Side-chain changes in an antibody Fv designed against HesB

The starting design is an antibody Fv modelled against the Fe-S cluster assembly protein HesB from a Pseudonocardiales bacterium, with its CDR-H3 loop resting on a largely hydrophobic patch. All structures and outcomes described here come from computation, not from experiment.

Target sequence: MLTVTEAAARAINSLVTKNQMPEGAGLRIAPQSHTTRSEGLGLSIAAHPADDDTVLETHDGAKVFLASNVVYDLHEQQLDVEPLGEEEVRFFVDRRPKD

Starting design: VH: EVQLVESGGGLIQPGGSLRLSCVVSGFTRGKAASSWIRQAPGKGLEWVSVINVGGSTYYADSVKGRFTISRDSSQNTLYLQMNSLRAEDTAVYYCARLYVFAVAWGQGTLVTVSS VL: DIQMTQSPSPLSASVGDRVTITCQASQDIDNYLNWYQQKPGKAPKLLIHDAFLLAAGVPSRFSGSGSGTDFTFTISSLQPEDIATYYCQQDYTDRLTFGGGTKVEIK

Predicted complex (target, then binder):
Amino acid sequence: MLTVTEAAARAINSLVTKNQMPEGAGLRIAPQSHTTRSEGLGLSIAAHPADDDTVLETHDGAKVFLASNVVYDLHEQQLDVEPLGEEEVRFFVDRRPKD
Amino acid sequence: EVQLVESGGGLIQPGGSLRLSCVVSGFTRGKAASSWIRQAPGKGLEWVSVINVGGSTYYADSVKGRFTISRDSSQNTLYLQMNSLRAEDTAVYYCARLYVFAVAWGQGTLVTVSS
Amino acid sequence: DIQMTQSPSPLSASVGDRVTITCQASQDIDNYLNWYQQKPGKAPKLLIHDAFLLAAGVPSRFSGSGSGTDFTFTISSLQPEDIATYYCQQDYTDRLTFGGGTKVEIK
């Protein structure tokens, strides 16, 4: 199952709050058929999960929605963020550290 | 934090060649697409080229066949090889690194094509 | 290529005014539409991505809406520091085309 770092959870909550998204909004991860930014995986902010999404919730209340057809690809992966500048972060998915 | 620095701009005569470089520092985890965008003096932004995460390349029609985008194996340096330069290629050239919810830009490097 | 048409250009407004800029795509691009701000001598700055999501550090007076072919960018109360040129840009395809830009000036 995908792990969500505390930093990523805070970033999701910040995006949801800043954009005044409805209650229950979260980060959705799904296949991306055509994009330059995240070939193979698409990340977006969604107001609610799709019917068949797997829903993860962090202890900070951040929600992550996984499309059914990416769940197996996200096994042992981690959703994390890194700074791009003073207030900007980038989201990325990579292999979860062992140990 | 990610920082991008372009170099290689300058003055060149029509028909000449230049190679632009863009060095990315500060963060190397994960993959990102990279692009060149240009802006002629007093004009708007014009997309020039992209190399996506998987390595596929795409070009604006105005530069296709003359310009080549590439990156080194580390993916820390982006290149634009510009051949058969024309006066209309005169512009500030920006490199950009494309993240899902963010874009990092360089400061730009000026290319002037004039006789 | 997907052509992006912005209007108005240019635009003059007073401090405190609501400013609206539109962008039309030549084909359906879902919500793959970004808005950039550029001040003279500076690199562009991403303000809005995915048509409506504010980038980090961007003030809440900026907003975006739309999907498909018709998109709107709004400054709810124009401030002096908002003098800039604004661009829409699609990333629905790998050919990342920009609109022609809208220069916003204070009367």
């Amino acid at each position: 199952m995908l792990t969500v770092t505390e930093a990523a959870a805070r970033a999701i909550n910040s995006l949801v709050t800043k954009n005044q998204m409805p209650e229950g909004a979260g980060l959705r991860i799904a296949p991306q058929s055509h994009t330059t930014r995240s070939e193979g995986l698409g990340l977006s902010i969604a107001a609610h999960p799709a019917d068949d999404d797997t829903v993860l919730e962090t202890h900070d209340g951040a929600k992550v929605f996984l499309a059914s057809n990416v769940v197996y690809d996200l096994h042992e992966q981690q959703l994390d963020v890194e700074p791009l500048g003073e207030e900007e972060v980038r989201f990325f998915v990579d292999r979860r550290p062992k140990d | 934090e990610v920082q991008l620095v372009e170099s290689g701009g300058g003055l060149i005569q029509p028909g000449g060649s230049l190679r632009l470089s863009c060095v990315v520092s500060g963060f190397t985890r994960g993959k990102a697409a990279s692009s060149w965008i240009r802006q002629a003096p007093g004009k708007g932004l014009e997309w020039v080229s992209v190399i996506n995460v998987g390595g596929s390349t795409y070009y604006a029609d105005s530069v296709k066949g003359r310009f080549t985008i590439s990156r080194d194996s580390s993916q820390n340096t982006l290149y634009l090889q510009m051949n058969s330069l024309r006066a209309e290629d005169t512009a500030v050239y920006y490199c950009a690194r494309l993240y899902v919810f963010a874009v990092a830009w360089g400061q730009g490097t000026l290319v002037t094509v004039s006789s | 290529d997907i052509q992006m048409t912005q209007s108005p250009s240019p635009l003059s407004a007073s401090v405190g005014d609501r400013v609206t800029i539109t962008c039309q795509a030549s084909q359906d691009i879902d919500n793959y539409l970004n808005w950039y701000q550029q001040k003279p001598g500076k690199a562009p700055k991403l303000l809005i991505h995915d048509a409506f999501l504010l980038a980090a550090g961007v003030p809440s007076r900026f907003s975006g809406s739309g999907s498909g072919t018709d998109f709107t960018f709004t400054i709810s109360s124009l401030q002096p520091e908002d003098i800039a040129t604004y661009y829409c840009q699609q990333d629905y395809t790998d050919r990342l085309t920009f609109g022609g830009g809208t220069k916003v000036e204070i009367k």

Numbering is sequential along each chain. Binder residues are marked VH or VL, and unmarked residues belong to HesB. VH Phe101 lies against Leu15, Leu27, Leu43, Ser44, Ile45 and Phe91. VH Arg29 forms salt bridges with Asp80, Glu82 and Asp94, VL Asp91 pairs with Arg37, and CDR-L2 meets the helix bearing Lys18 and Asn19.

The first design changes VH threonine 28 to arginine, and the predicted outcome is a loss of engagement. This CDR-H1 threonine has no stable contact with HesB, and the variant cannot be placed with confidence, so the contacts leave the loss unexplained.

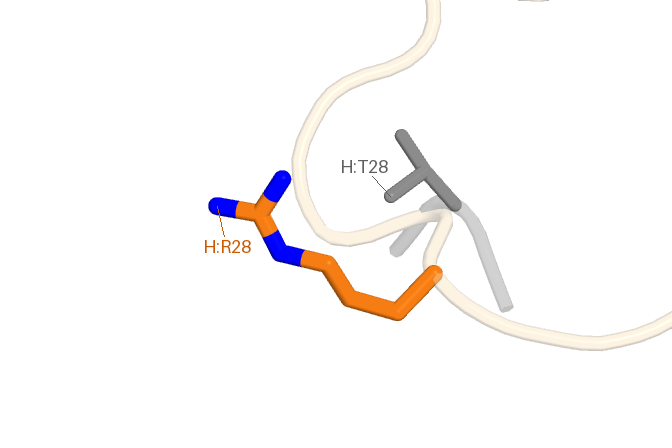
VH threonine 28 to arginine, with the old side chain in gray and the new in orange; target residues, blue in other close-ups, are too distant to be drawn. Throughout, dashed lines are the polar contacts of just the one model drawn; a bond that most other predictions lack is treated as absent in the text.

The next change is VL tyrosine 32 to threonine, and the modelled hold on the target is looser. The CDR-L1 tyrosine only grazes Gln32, yet no reliable binding geometry emerges with threonine. The ring may help support neighboring loops.

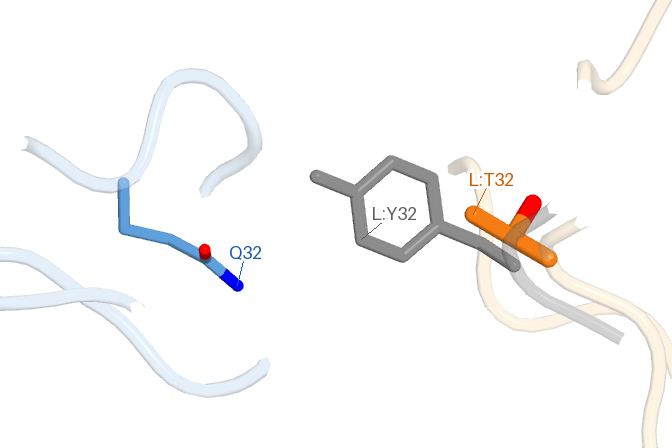
VL tyrosine 32 to threonine, shown with target Gln32.

The VH tyrosine 99 to threonine variant is expected to bind far less tightly than the working design. In CDR-H3, the tyrosine rests against Leu84 and Arg90 and makes a backbone hydrogen bond to Arg37. The variant's placement is uncertain, but a short threonine probably cannot cover the surface that the ring does.

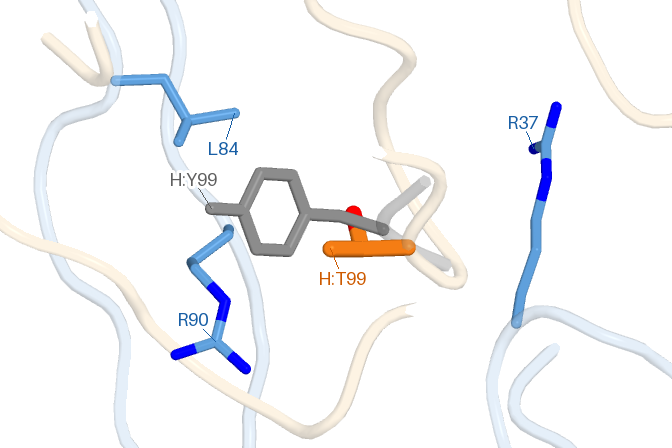
VH tyrosine 99 to threonine, laid onto the earlier design's pose, with target Arg37, Leu84 and Arg90.

Changing VL leucine 54 to tyrosine amounts to a downgrade in predicted binding. This CDR-L2 leucine lies along Lys18 and makes a backbone hydrogen bond to Asn19. Tyrosine gives no dependable model of the complex, perhaps because its larger ring fits poorly beside the helix.

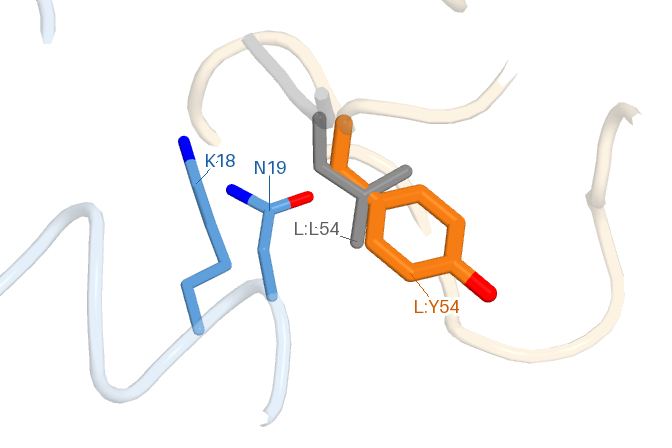
VL leucine 54 to tyrosine, shown with target Lys18 and Asn19.

For VH alanine 102 to tryptophan, the computed outcome is weaker engagement. The alanine, in CDR-H3, lightly touches Leu84 and Val89, while the variant has no well-defined position on HesB. There may be too little room here for an indole ring.

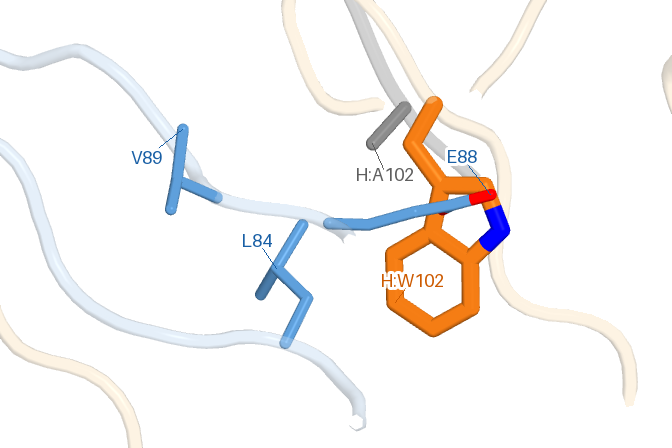
VH alanine 102 to tryptophan, shown with target Leu84, Glu88 and Val89.

Another design changes VH leucine 98 to glutamine, and its predicted grip is looser. The leucine brushes Thr36 and Arg37 from the base of CDR-H3, and the glutamine's contacts cannot be assigned reliably. A polar amide might disturb hydrophobic packing that shapes the loop.

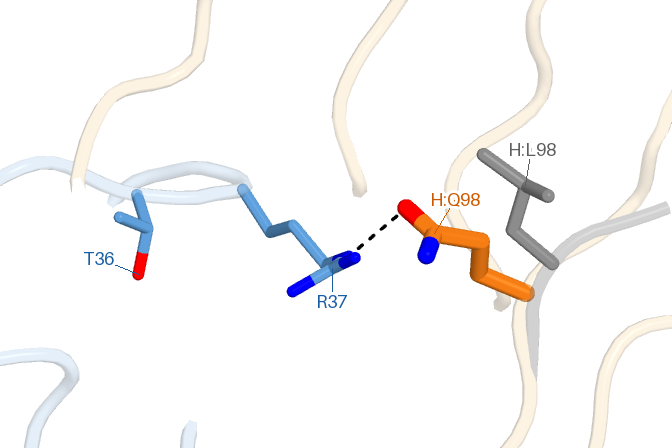
VH leucine 98 to glutamine, shown with target Thr36 and Arg37.

The VH valine 103 to histidine variant is predicted to bind less tightly than the working design, which is still the starting sequence. At the other end of CDR-H3, the valine scarcely reaches Arg37, and histidine leaves the pose in doubt. So faint a contact does not explain the result.

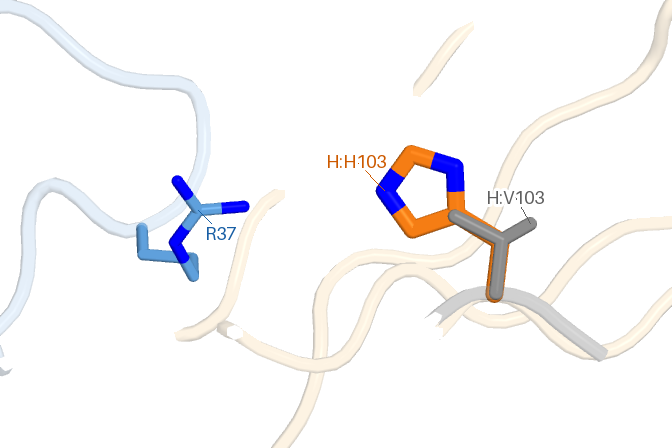
VH valine 103 to histidine, shown with target Arg37.

VH valine 100 to tyrosine can be regarded as a large upgrade to predicted binding. The CDR-H3 valine touches Leu43 and makes a backbone hydrogen bond to Arg37. Tyrosine gives up that bond but spreads across Ser38, Leu41, Gly42, Leu43 and Phe91, and hydrogen bonds to the Leu41 backbone. Its ring appears to fill space that valine leaves open, with the hydroxyl adding a polar anchor. This variant becomes the working design.

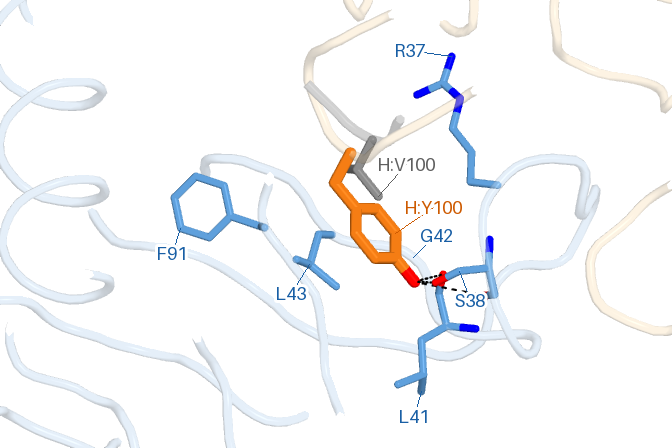
VH valine 100 to tyrosine, shown with target Arg37, Ser38, Leu41, Gly42, Leu43 and Phe91.

The predicted outcome of VL threonine 93 to glycine is improved engagement. In CDR-L3, threonine only skims His34 and Thr36, whereas glycine makes a backbone hydrogen bond to Arg37. CDR-H2 also gains contacts: VH Asn52 hydrogen bonds to Thr36 and lies against Arg37, and VH Val53 bonds to Arg37 backbone to backbone. Glycine's small size and flexibility may let this target loop settle between the two chains. The change is carried forward alongside VH Tyr100.

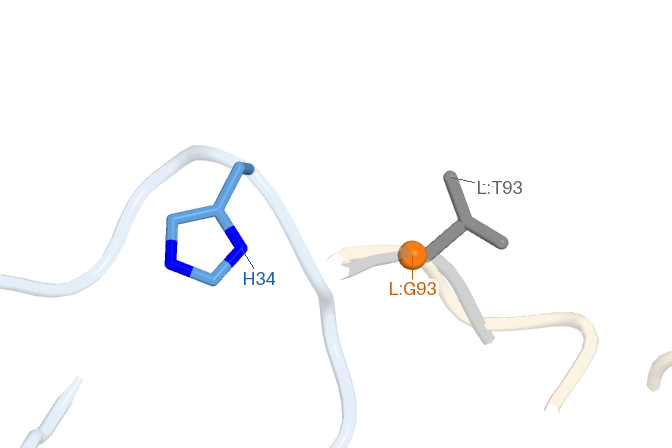
VL threonine 93 to glycine, shown with target His34.

With VH valine 103 changed to leucine, the modelled hold loosens. Both side chains make only marginal contact with Leu84. Elsewhere, VL Ala56 reaches Glu87 and VL Asp94 bonds to the Arg37 backbone, but hydrogen bonds from VH Val53 to Arg37 and from VL Tyr32 to His34 disappear. Since histidine also fares worse here, compact, beta-branched valine may better support the shape of CDR-H3.

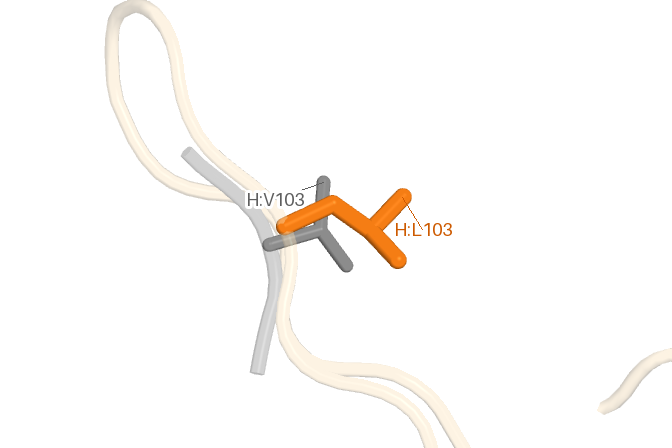
VH valine 103 to leucine, with no target residue near enough to be drawn.

The VL leucine 53 to isoleucine variant is expected to bind about as well as the working design. Either isomer sits against Asn19 and Ile45, suggesting that this CDR-L2 site tolerates a shift in branching. Leucine is retained.

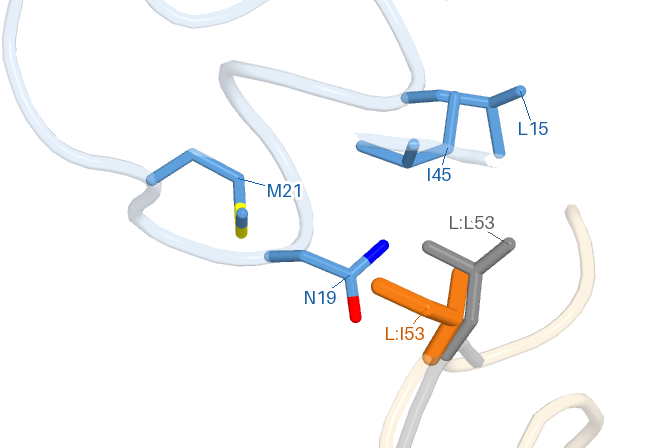
VL leucine 53 to isoleucine, shown with target Leu15, Asn19, Met21 and Ile45.

VH serine 56 to arginine counts as a downgrade to computed binding. The CDR-H2 serine just reaches Thr36, while arginine finds no lasting partner. VL Leu96 gains contact with Thr36, but VH Asn52 loses its bond to Thr36 and its packing against Arg37, and the VH Val53 bond to Arg37 breaks. The long, positive side chain may unsettle CDR-H2 beside a target loop that already carries an arginine.

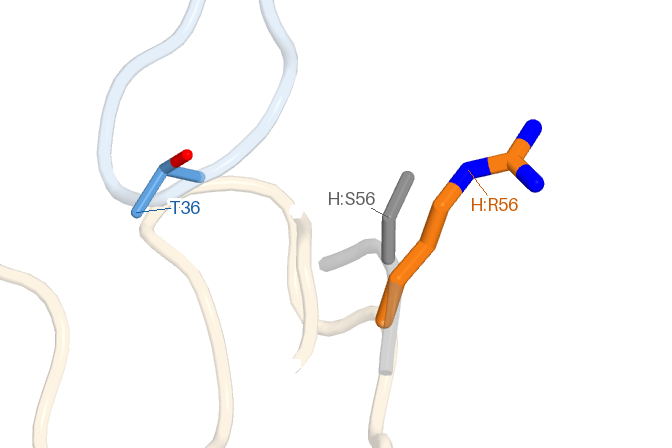
VH serine 56 to arginine, shown with target Thr36.

The outcome of VL glycine 93 to serine is a predicted loss of engagement. The backbone bond to Arg37 gives way to a glancing contact with Thr36. Although VH Tyr100 adds packing against Leu41, VH Asn52 releases Thr36 and VH Val53 loses its bond to Arg37. Both serine and threonine fall short of glycine, suggesting that even a small side chain hinders this arrangement.

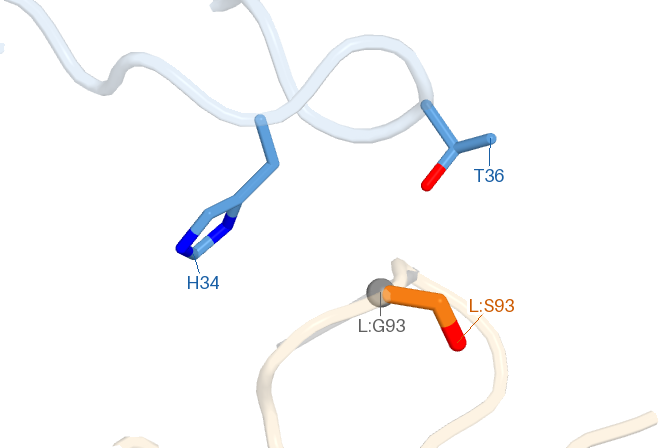
VL glycine 93 to serine, shown with target His34 and Thr36.

When VL aspartate 94 is changed to tyrosine, the computed hold is looser. This CDR-L3 aspartate nestles against Thr35 and Thr36, hydrogen bonding to both and to the Thr36 backbone. Tyrosine instead bonds to the Ser33 backbone and leans on His34 and Thr36. VH Val53 picks up Ser38, but VH Ala33 and VH Asn52 lose their packing against Arg37, and the latter also loses its bond to Thr36. The ring's contacts seem a poor exchange for a compact polar network.

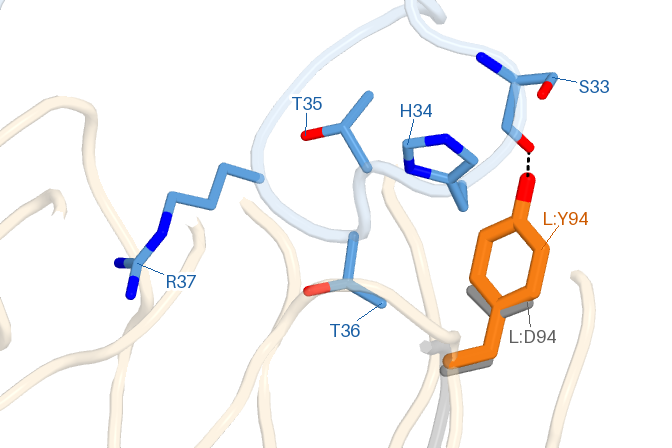
VL aspartate 94 to tyrosine, shown with target Ser33, His34, Thr35, Thr36 and Arg37.

The VH tyrosine 100 to serine variant is predicted to bind far less tightly than the working design. Serine keeps only the Leu43 contact, forfeiting Ser38, Gly42, Phe91 and the bond to Leu41. VH Thr28 gains a hydrogen bond to Glu82, but those from VH Asn52 to Thr36 and from VH Val53 and VL Asp91 to Arg37 are lost. Taken with valine, this suggests that the site needs tyrosine's bulk and reach, and that a hydroxyl alone is insufficient.

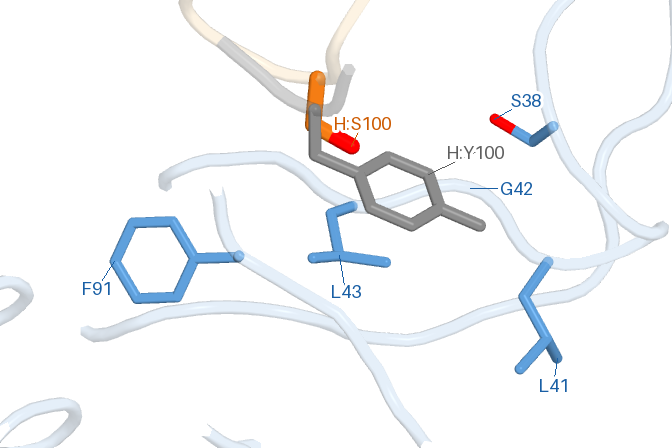
VH tyrosine 100 to serine, shown with target Ser38, Leu41, Gly42, Leu43 and Phe91.

VL aspartate 94 to threonine represents a downgrade in modelled binding. Threonine merely grazes Thr36, without aspartate's hydrogen bonds. VH Val53 gains contact with Ser38 and VL Tyr92 a bond to His34, but bonds from VH Asn52 and VH Tyr58 to Thr36 and from VH Val53 to Arg37 vanish. As with tyrosine, the likely shortcoming is that a hydroxyl cannot replace a carboxylate accepting several hydrogen bonds.

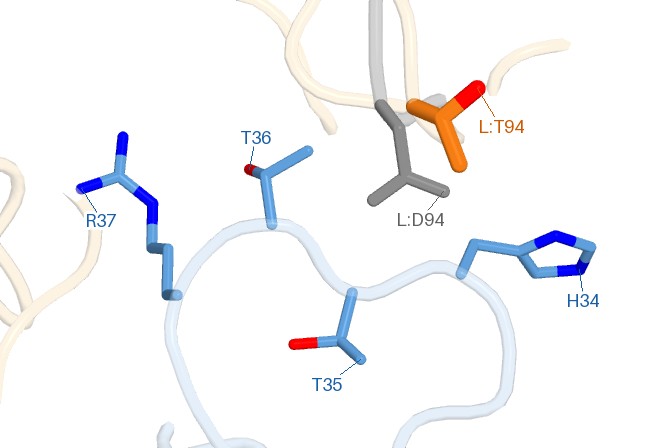
VL aspartate 94 to threonine, shown with target His34, Thr35, Thr36 and Arg37.

The best design overall combines VH valine 100 to tyrosine with VL threonine 93 to glycine. It is predicted to bind far better than the starting design, and its interface is modelled with confidence.

Final design: VH: EVQLVESGGGLIQPGGSLRLSCVVSGFTRGKAASSWIRQAPGKGLEWVSVINVGGSTYYADSVKGRFTISRDSSQNTLYLQMNSLRAEDTAVYYCARLYYFAVAWGQGTLVTVSS VL: DIQMTQSPSPLSASVGDRVTITCQASQDIDNYLNWYQQKPGKAPKLLIHDAFLLAAGVPSRFSGSGSGTDFTFTISSLQPEDIATYYCQQDYGDRLTFGGGTKVEIK

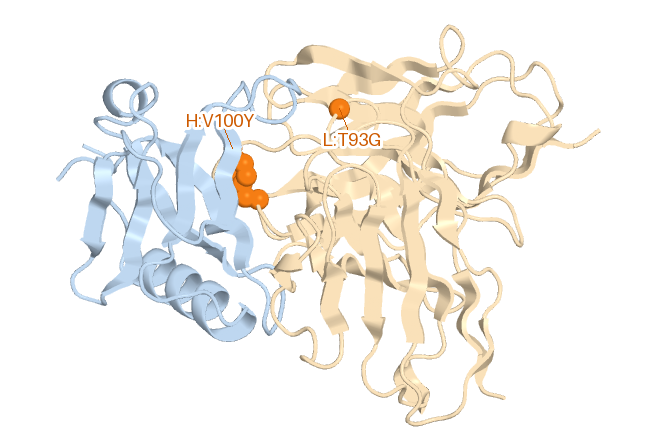
The whole final complex, with HesB in pale blue, the Fv in pale orange and the side chains that differ from the start as orange spheres.

Against HesB, the predictions favor an aromatic CDR-H3: VH Tyr99 against Leu84 and Arg90, VH Tyr100 reaching Leu43, Phe91 and the Leu41 backbone, and VH Phe101 on the hydrophobic patch. They also favor a close polar fit around the target loop from His34 to Arg37, with glycine at VL 93, aspartate at VL 94, and hydrogen bonds from VH Asn52 and the VH Val53 backbone. Beside the helix, aliphatic residues suit VL 53 and VL 54. VH Arg29 and VL Asp91 supply complementary charges, although they, like VH Phe101, are never varied. The predictions disfavor shrinking the interface tyrosines, adding bulk at VH 102 or VL 54, placing arginine at VH 28 or VH 56, and replacing VH Leu98 or VH Val103, even where the original residue makes little direct contact.